# Designing a minibinder against a DUF2829 protein

The target is a bacterial DUF2829 domain-containing protein, or possibly one domain of it, with this sequence: MKTYIGTKIIEAEPEKRGEETGFKVRYPDGYVSWSPTQPFEDAYQSTDAMSFGHAVELMKRGERVARKGWNGKGMFIALNFGSHDFGDDPAPELIEGIPSALFNEGDKGTVTRLPSFMMRTASGATLNGWLASQSDMLARDWQLVGE

The starting binder is a helical minibinder of 94 residues: SDDEEGLAPEARALLAQVKRARRRMLAAVRRLEARGAPERVVRARRRQANNIASNVYLFIRYTAQYDPSRRRLRRARRILRRDKDAFIAAVRRQ

The predicted pose of the binder on its target:
Amino acid sequence: MKTYIGTKIIEAEPEKRGEETGFKVRYPDGYVSWSPTQPFEDAYQSTDAMSFGHAVELMKRGERVARKGWNGKGMFIALNFGSHDFGDDPAPELIEGIPSALFNEGDKGTVTRLPSFMMRTASGATLNGWLASQSDMLARDWQLVGE
Amino acid sequence: SDDEEGLAPEARALLAQVKRARRRMLAAVRRLEARGAPERVVRARRRQANNIASNVYLFIRYTAQYDPSRRRLRRARRILRRDKDAFIAAVRRQ
Repeated sequence: MKTYIGTKIIEAEPEKRGEETGFKVRYPDGYVSWSPTQPFEDAYQSTDAMSFGHAVELMKRGERVARKGWNGKGMFIALNFGSHDFGDDPAPELIEGIPSALFNEGDKGTVTRLPSFMMRTASGATLNGWLASQSDMLARDWQLVGE
Repeated sequence: SDDEEGLAPEARALLAQVKRARRRMLAAVRRLEARGAPERVVRARRRQANNIASNVYLFIRYTAQYDPSRRRLRRARRILRRDKDAFIAAVRRQ
């Protein structure tokens, strides 16, 4: 037997069946089921209060996330997806200030911009290359934020 | 390319729109260059066009791979149009 770990994004709302509390669950493919409260809460975290690992999975899907405890208005983290190779030869310059020699000698004129986090700061500036602190990575108060 | 293999038709069509938008933005940059804009300015606009296209392309690929909802694909189309139109307008004003 091999060990697997997975993530799944679902929609759910409270729904009782008789006296038993639970959730109506809609899966990504549109299938709908019902779960008692305890199994549901064991399996899923709300996007109002989640771990950084779940926040990262949402950012991979283009979402924005923030700590509940941040003081600034409009602060969030998002994934900058990096660069895509459209097949140009030579590869285009993507970052200002990198000497052209690096483009011509390394990966044959291609500078790959790797995925990274960006932050919208409290002052409204953009920080490219945001680094999570250990407390950020271990926090469970991450929440999904809107556009 | 083979990266697009297995994607739903809607996602593949949207990726094609990204490639067309990229070509249009780069054409606007070439016209800017032909008007005699400084090389530094032309290079900056070329970087911007390619970075806009890359970001939307990868957003669609990740959306199509992990959560292929029509809502998220429609959001990507809106972002592409907005960013392309704003870019071309700004370059034309230079």

The site consists largely of loops. The target offers the rings of F81, H84 and F86, an acidic stretch around E93 and E96, and a mixed patch where K60 and R61 lie near E63 and E147.

All structures and outcomes here are computed predictions, so experiments might show something different. Each design makes replacements in the working design, the best binder so far, which at first is the starting sequence.

1. Does the D3H, R22K, R43N variant enhance binding? No, it reduces predicted binding. K22 keeps arginine's contacts with target F86 and D88, and position 3 makes no lasting contact. In helix 2, however, N43 gives up the salt bridge to target E93, the likeliest cost.

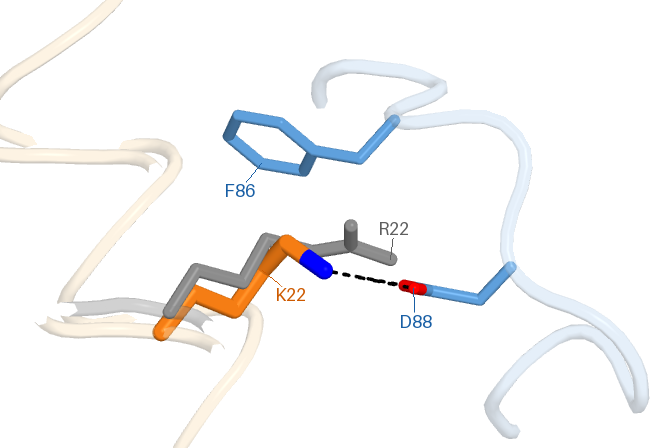
R22K beside target F86 and D88, with the old side chain gray, the new one orange and target residues blue. Only one of the repeated predictions is pictured each time, with dashes for its possible hydrogen bonds; some don't hold up in repeat predictions, and the text doesn't count them.

2. Is R43K with R47E an upgrade? No, a predicted downgrade. Binder R47 lies along target E93 through E96 and pairs with both acids, whereas E47 puts a negative charge beside E93. K43 touches that same acid without a salt bridge. This acidic loop seems to favor arginine.

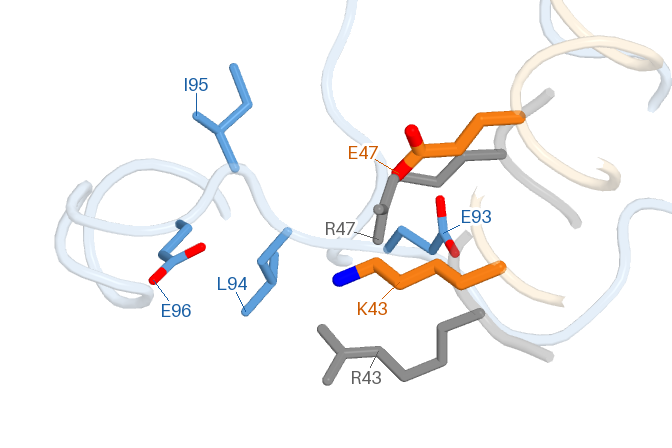
R47E and R43K near target E93, L94, I95 and E96.

3. What would you expect from N55D and L58Y? Expect weaker binding, likely. D55 gains a salt bridge to target R113, and Y58 covers target F81 through H84 as leucine does. These contacts do not explain the loss, though the larger ring may fit poorly.

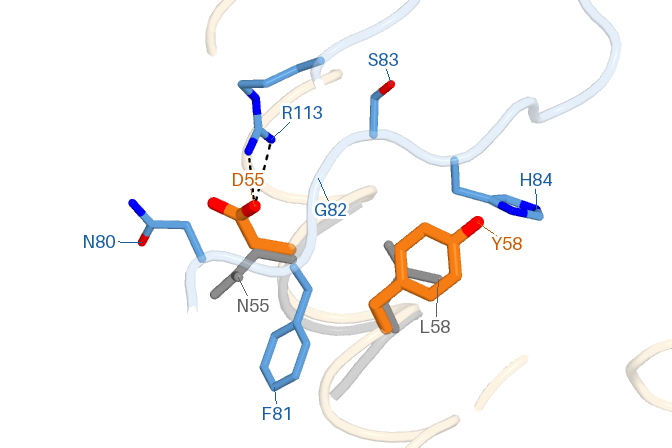
L58Y and N55D with target N80 through H84 and R113.

4. Does R47Q with T63E enhance binding? No, modelled binding falls. Neutral Q47 only grazes the acidic loop, losing the salt bridges to target E93 and E96, and binder R72 loses its bridge to target E63. The binder's new E63 rests against target R61, apparently too little compensation.

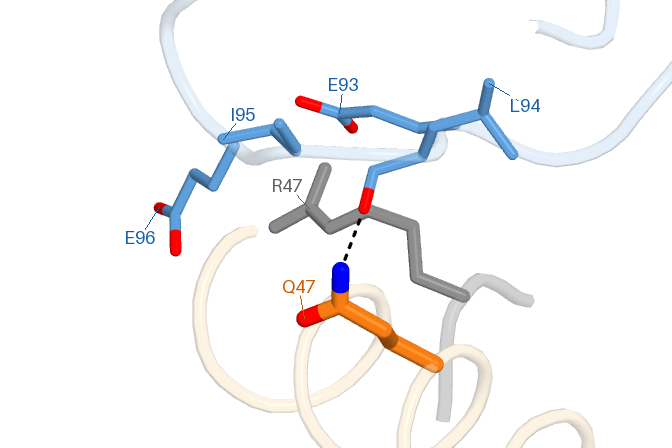
R47Q beside target E93 through E96.

5. Is L58E with Y62I an upgrade? No, more of a sidegrade in the prediction. E58 lets go of target G82 but hydrogen-bonds to target H84. I62 keeps target F81 and leaves target K60, which binder Y66 picks up. The gains and losses may cancel, and the working design stays.

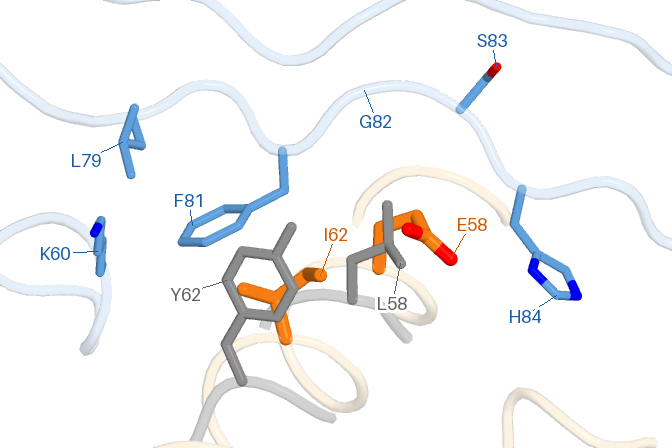
L58E and Y62I with target K60, F81 and H84.

6. What would you expect if N51D, F59M and R70P were applied? Expect stronger binding, probably. D51 trades hydrogen bonds to target L94 and R113 for a salt bridge to R113. Flexible M59 keeps phenylalanine's packing against target R61, G62 and F81, while position 70 stays out of contact. Binder D67 and R82 also gain salt bridges to target R61 and E147, respectively. Better charge pairing may be the reason, but no single replacement can take the credit. All three enter the working design.

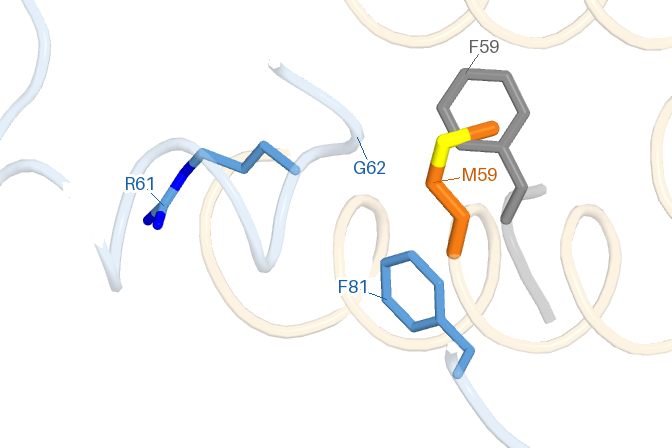
F59M beside target R61, G62 and F81.

7. Does the Y62F, P68R variant enhance binding? No, predicted binding is essentially unaltered. F62 keeps target K60 and adds target F81, while loop position 68 has no stable contact either way. The tyrosine hydroxyl looks dispensable, but neither replacement is kept.

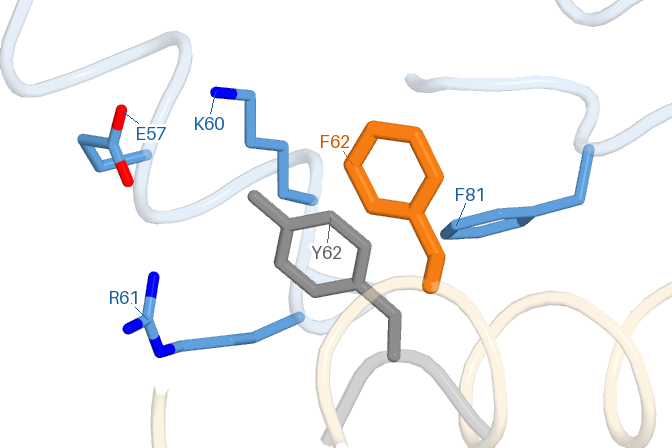
Y62F among target E57, K60, R61 and F81.

8. Is L58Y with M59L an upgrade? No, a computed downgrade. Both positions keep touching target F81 but lose target G62 or G82: the first for L59, the second for Y58. Glycine lets a partner approach the backbone closely, and these side chains may be the wrong shape to do so here.

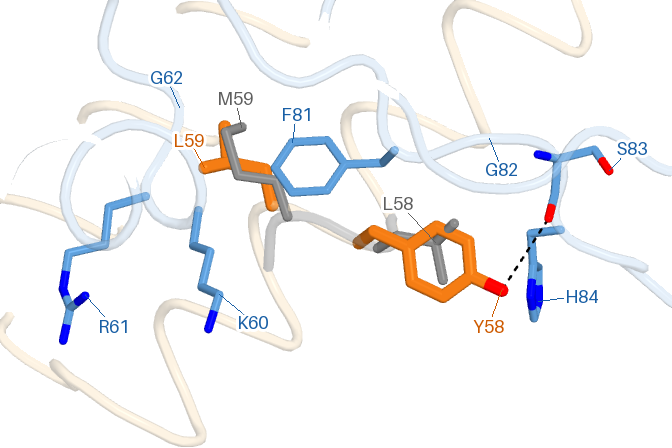
L58Y and M59L near target G62, F81, G82 and H84.

9. What would you expect from R72N and I79V? Expect roughly unchanged binding. N72 drops the salt bridge to target E63, and V79 loses a faint contact with target E147. Binder R75 also loses its bonds to target G62 and E147. The contacts leave this tolerance unexplained, and the working design stands.

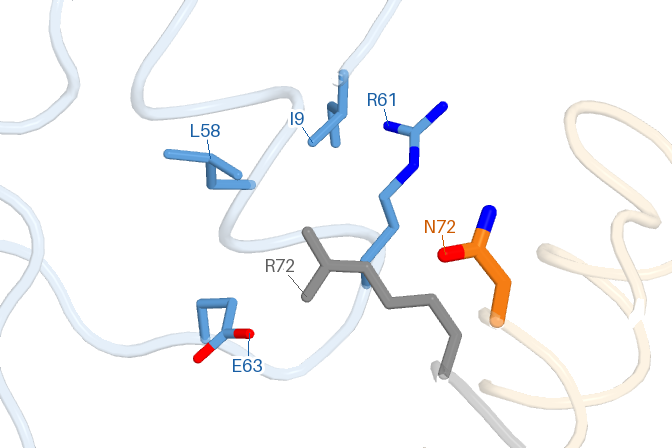
R72N near target R61 and E63.

10. Does the A44Y, Y57R, A64P variant enhance binding? No, it greatly reduces predicted binding, and the binder cannot be placed reliably. Y57 normally lies against target H84 and F86, while neither alanine makes a lasting contact. Losing that ring could be responsible, as could a proline disrupting helix 2.

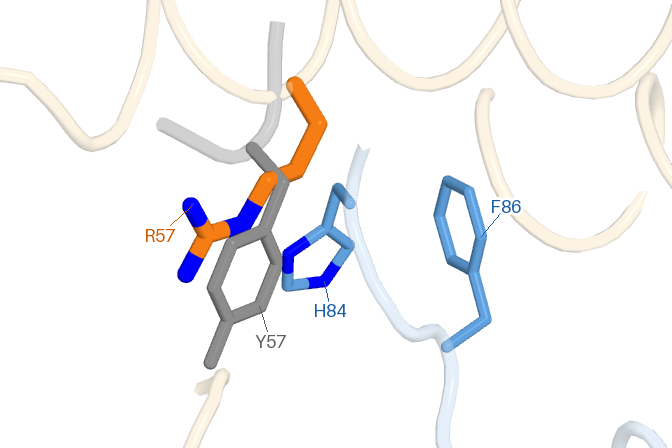
Y57R with target H84 and F86.

11. Is R43I with T63Q an upgrade? No, it is modelled as a downgrade. Q63 gains a hydrogen bond to the backbone of target R61, but I43 merely brushes target L94 and cannot pair with target E93. The missing charge again seems to matter.

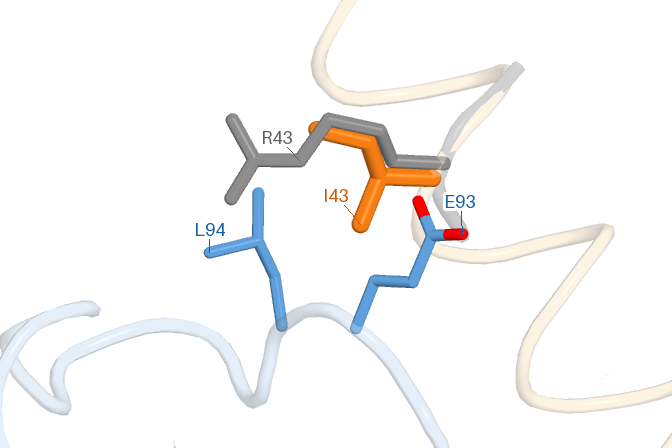
R43I beside target E93 and L94.

12. What would you expect from N50F, R71E and R75L? Expect weaker binding, likely. F50 turns a marginal contact into packing against target S83, H84, P92 and L94. However, E71 loses the salt bridge to target E11, and L75 loses those to target E63 and E147. These losses in helix 3 plausibly outweigh the added packing.

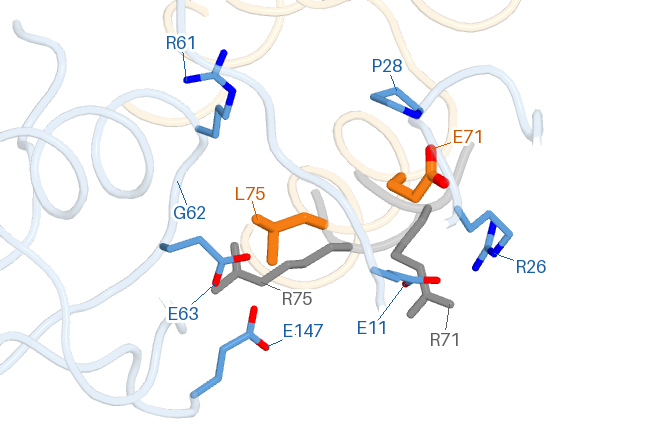
R75L and R71E near target E11, G62, E63 and E147.

13. Does combining N50R, Y57R and R75E enhance binding? No, predicted binding drops sharply, leaving no trustworthy bound structure. Binder N50 has little contact to lose, but Y57R again removes the ring beside target H84 and F86, and R75E puts an acid where arginine pairs with target E63 and E147. Either could be costly.

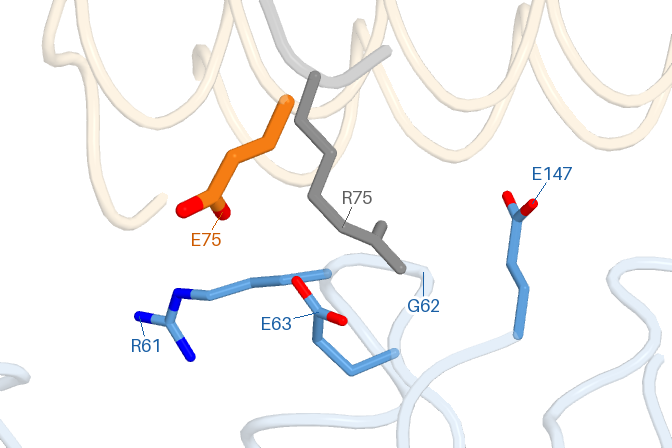
R75E with target R61, G62, E63 and E147.

14. Is R43P with S54Q an upgrade? No, a predicted downgrade. Q54 keeps serine's contacts with target S83 and H84, reaches target F86 and hydrogen-bonds to target R113. P43 loses the salt bridge to target E93 and may distort helix 2, making it the likelier cause.

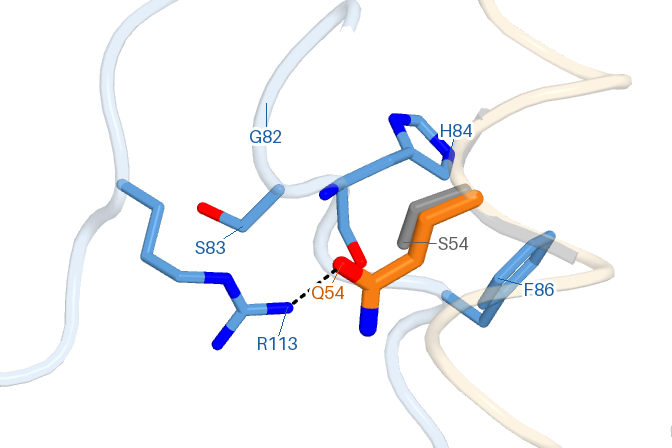
S54Q among target S83, H84, F86 and R113.

15. What would you expect from R47L, L58F and R75D? Expect much weaker binding, with no dependable model of the complex. The design strips arginines from beside target E96 and from between target E63 and E147, and adds bulk near target F81, G82 and H84. Charge mismatch and crowding may both contribute.

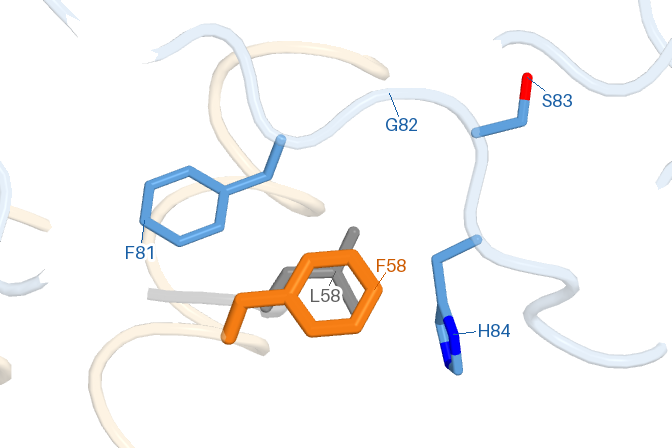
L58F beside target F81 through H84.

16. Does T63I with A76G enhance binding? Yes, it enhances predicted binding. Where threonine hardly reaches target R61, I63 packs against it, perhaps using the arginine's nonpolar stem, and binder R72 now leans on it too. Position 76 makes no lasting contact, although glycine could help indirectly by letting helix 3 shift. Both replacements join the working design.

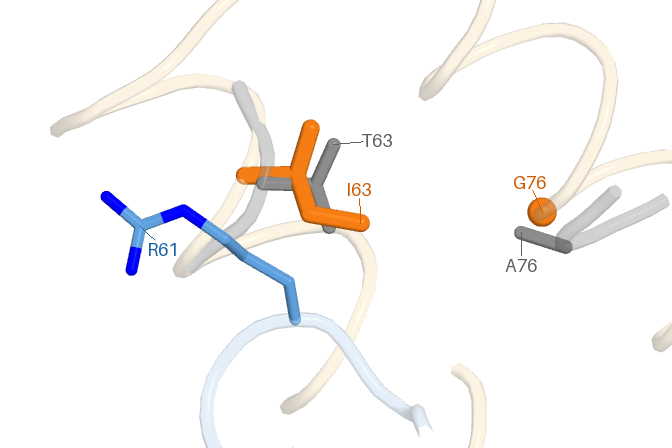
T63I and A76G with target R61.

17. Is V56L with Y62F an upgrade? No, more of a computed sidegrade. Position 56 stays off the interface, and F62 meets target K60 and R61 as tyrosine does. The hydroxyl again appears unimportant, and neither replacement is kept.

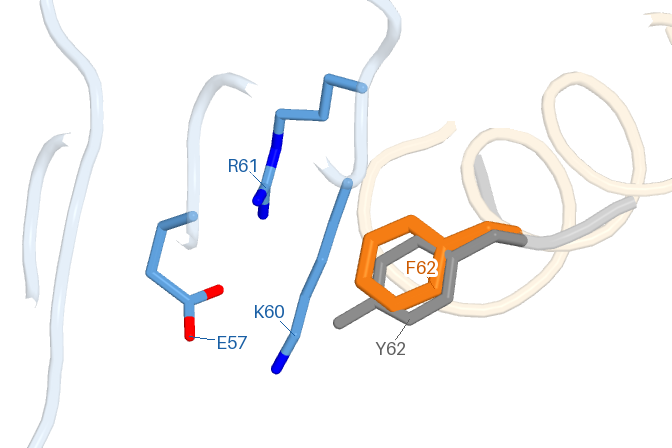
Y62F beside target E57, K60 and R61.

The best design overall is design 16, which carries N51D, F59M, T63I, R70P and A76G. It is predicted to be far better than the start, with a confidently modelled interface. Its sequence is: SDDEEGLAPEARALLAQVKRARRRMLAAVRRLEARGAPERVVRARRRQANDIASNVYLMIRYIAQYDPSPRRLRRGRRILRRDKDAFIAAVRRQ

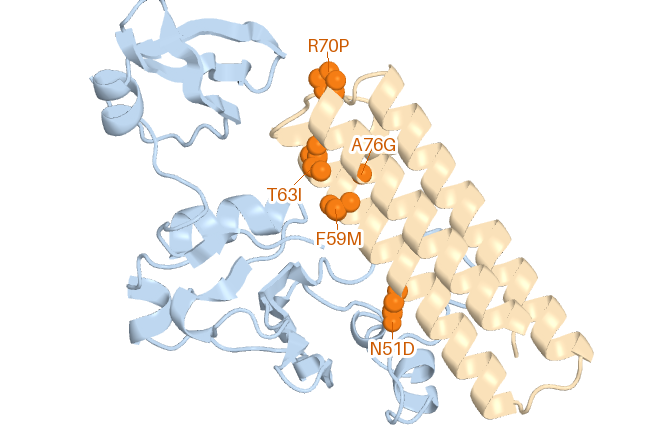
The final complex, with the target pale blue, the binder pale orange and side chains that differ from the start as orange spheres.

The predictions favor a binder that packs helix 2 along the target's loops and meets the surrounding acids with arginines. In the middle, binder Y57 supplies a ring against target H84 and F86, S54 hydrogen-bonds to the target backbone, and aliphatic L58 and M59 flank target F81. Binder I63 and D67 meet target R61 with a nonpolar surface and an opposite charge. Toward the edges, binder R43 and R47 engage the target's E93 and E96 loop, while binder R71, R75 and R82 pair with target E11, E63 and E147. Binder positions 62 and 72 appear more forgiving.

The predictions disfavor designs that remove arginine at binder positions 43, 47 or 75, swap the ring at 57 for arginine, put an aromatic side chain at 58, or introduce proline into helix 2. Because the replacements always come in groups, each of these preferences is an inference from recurring patterns.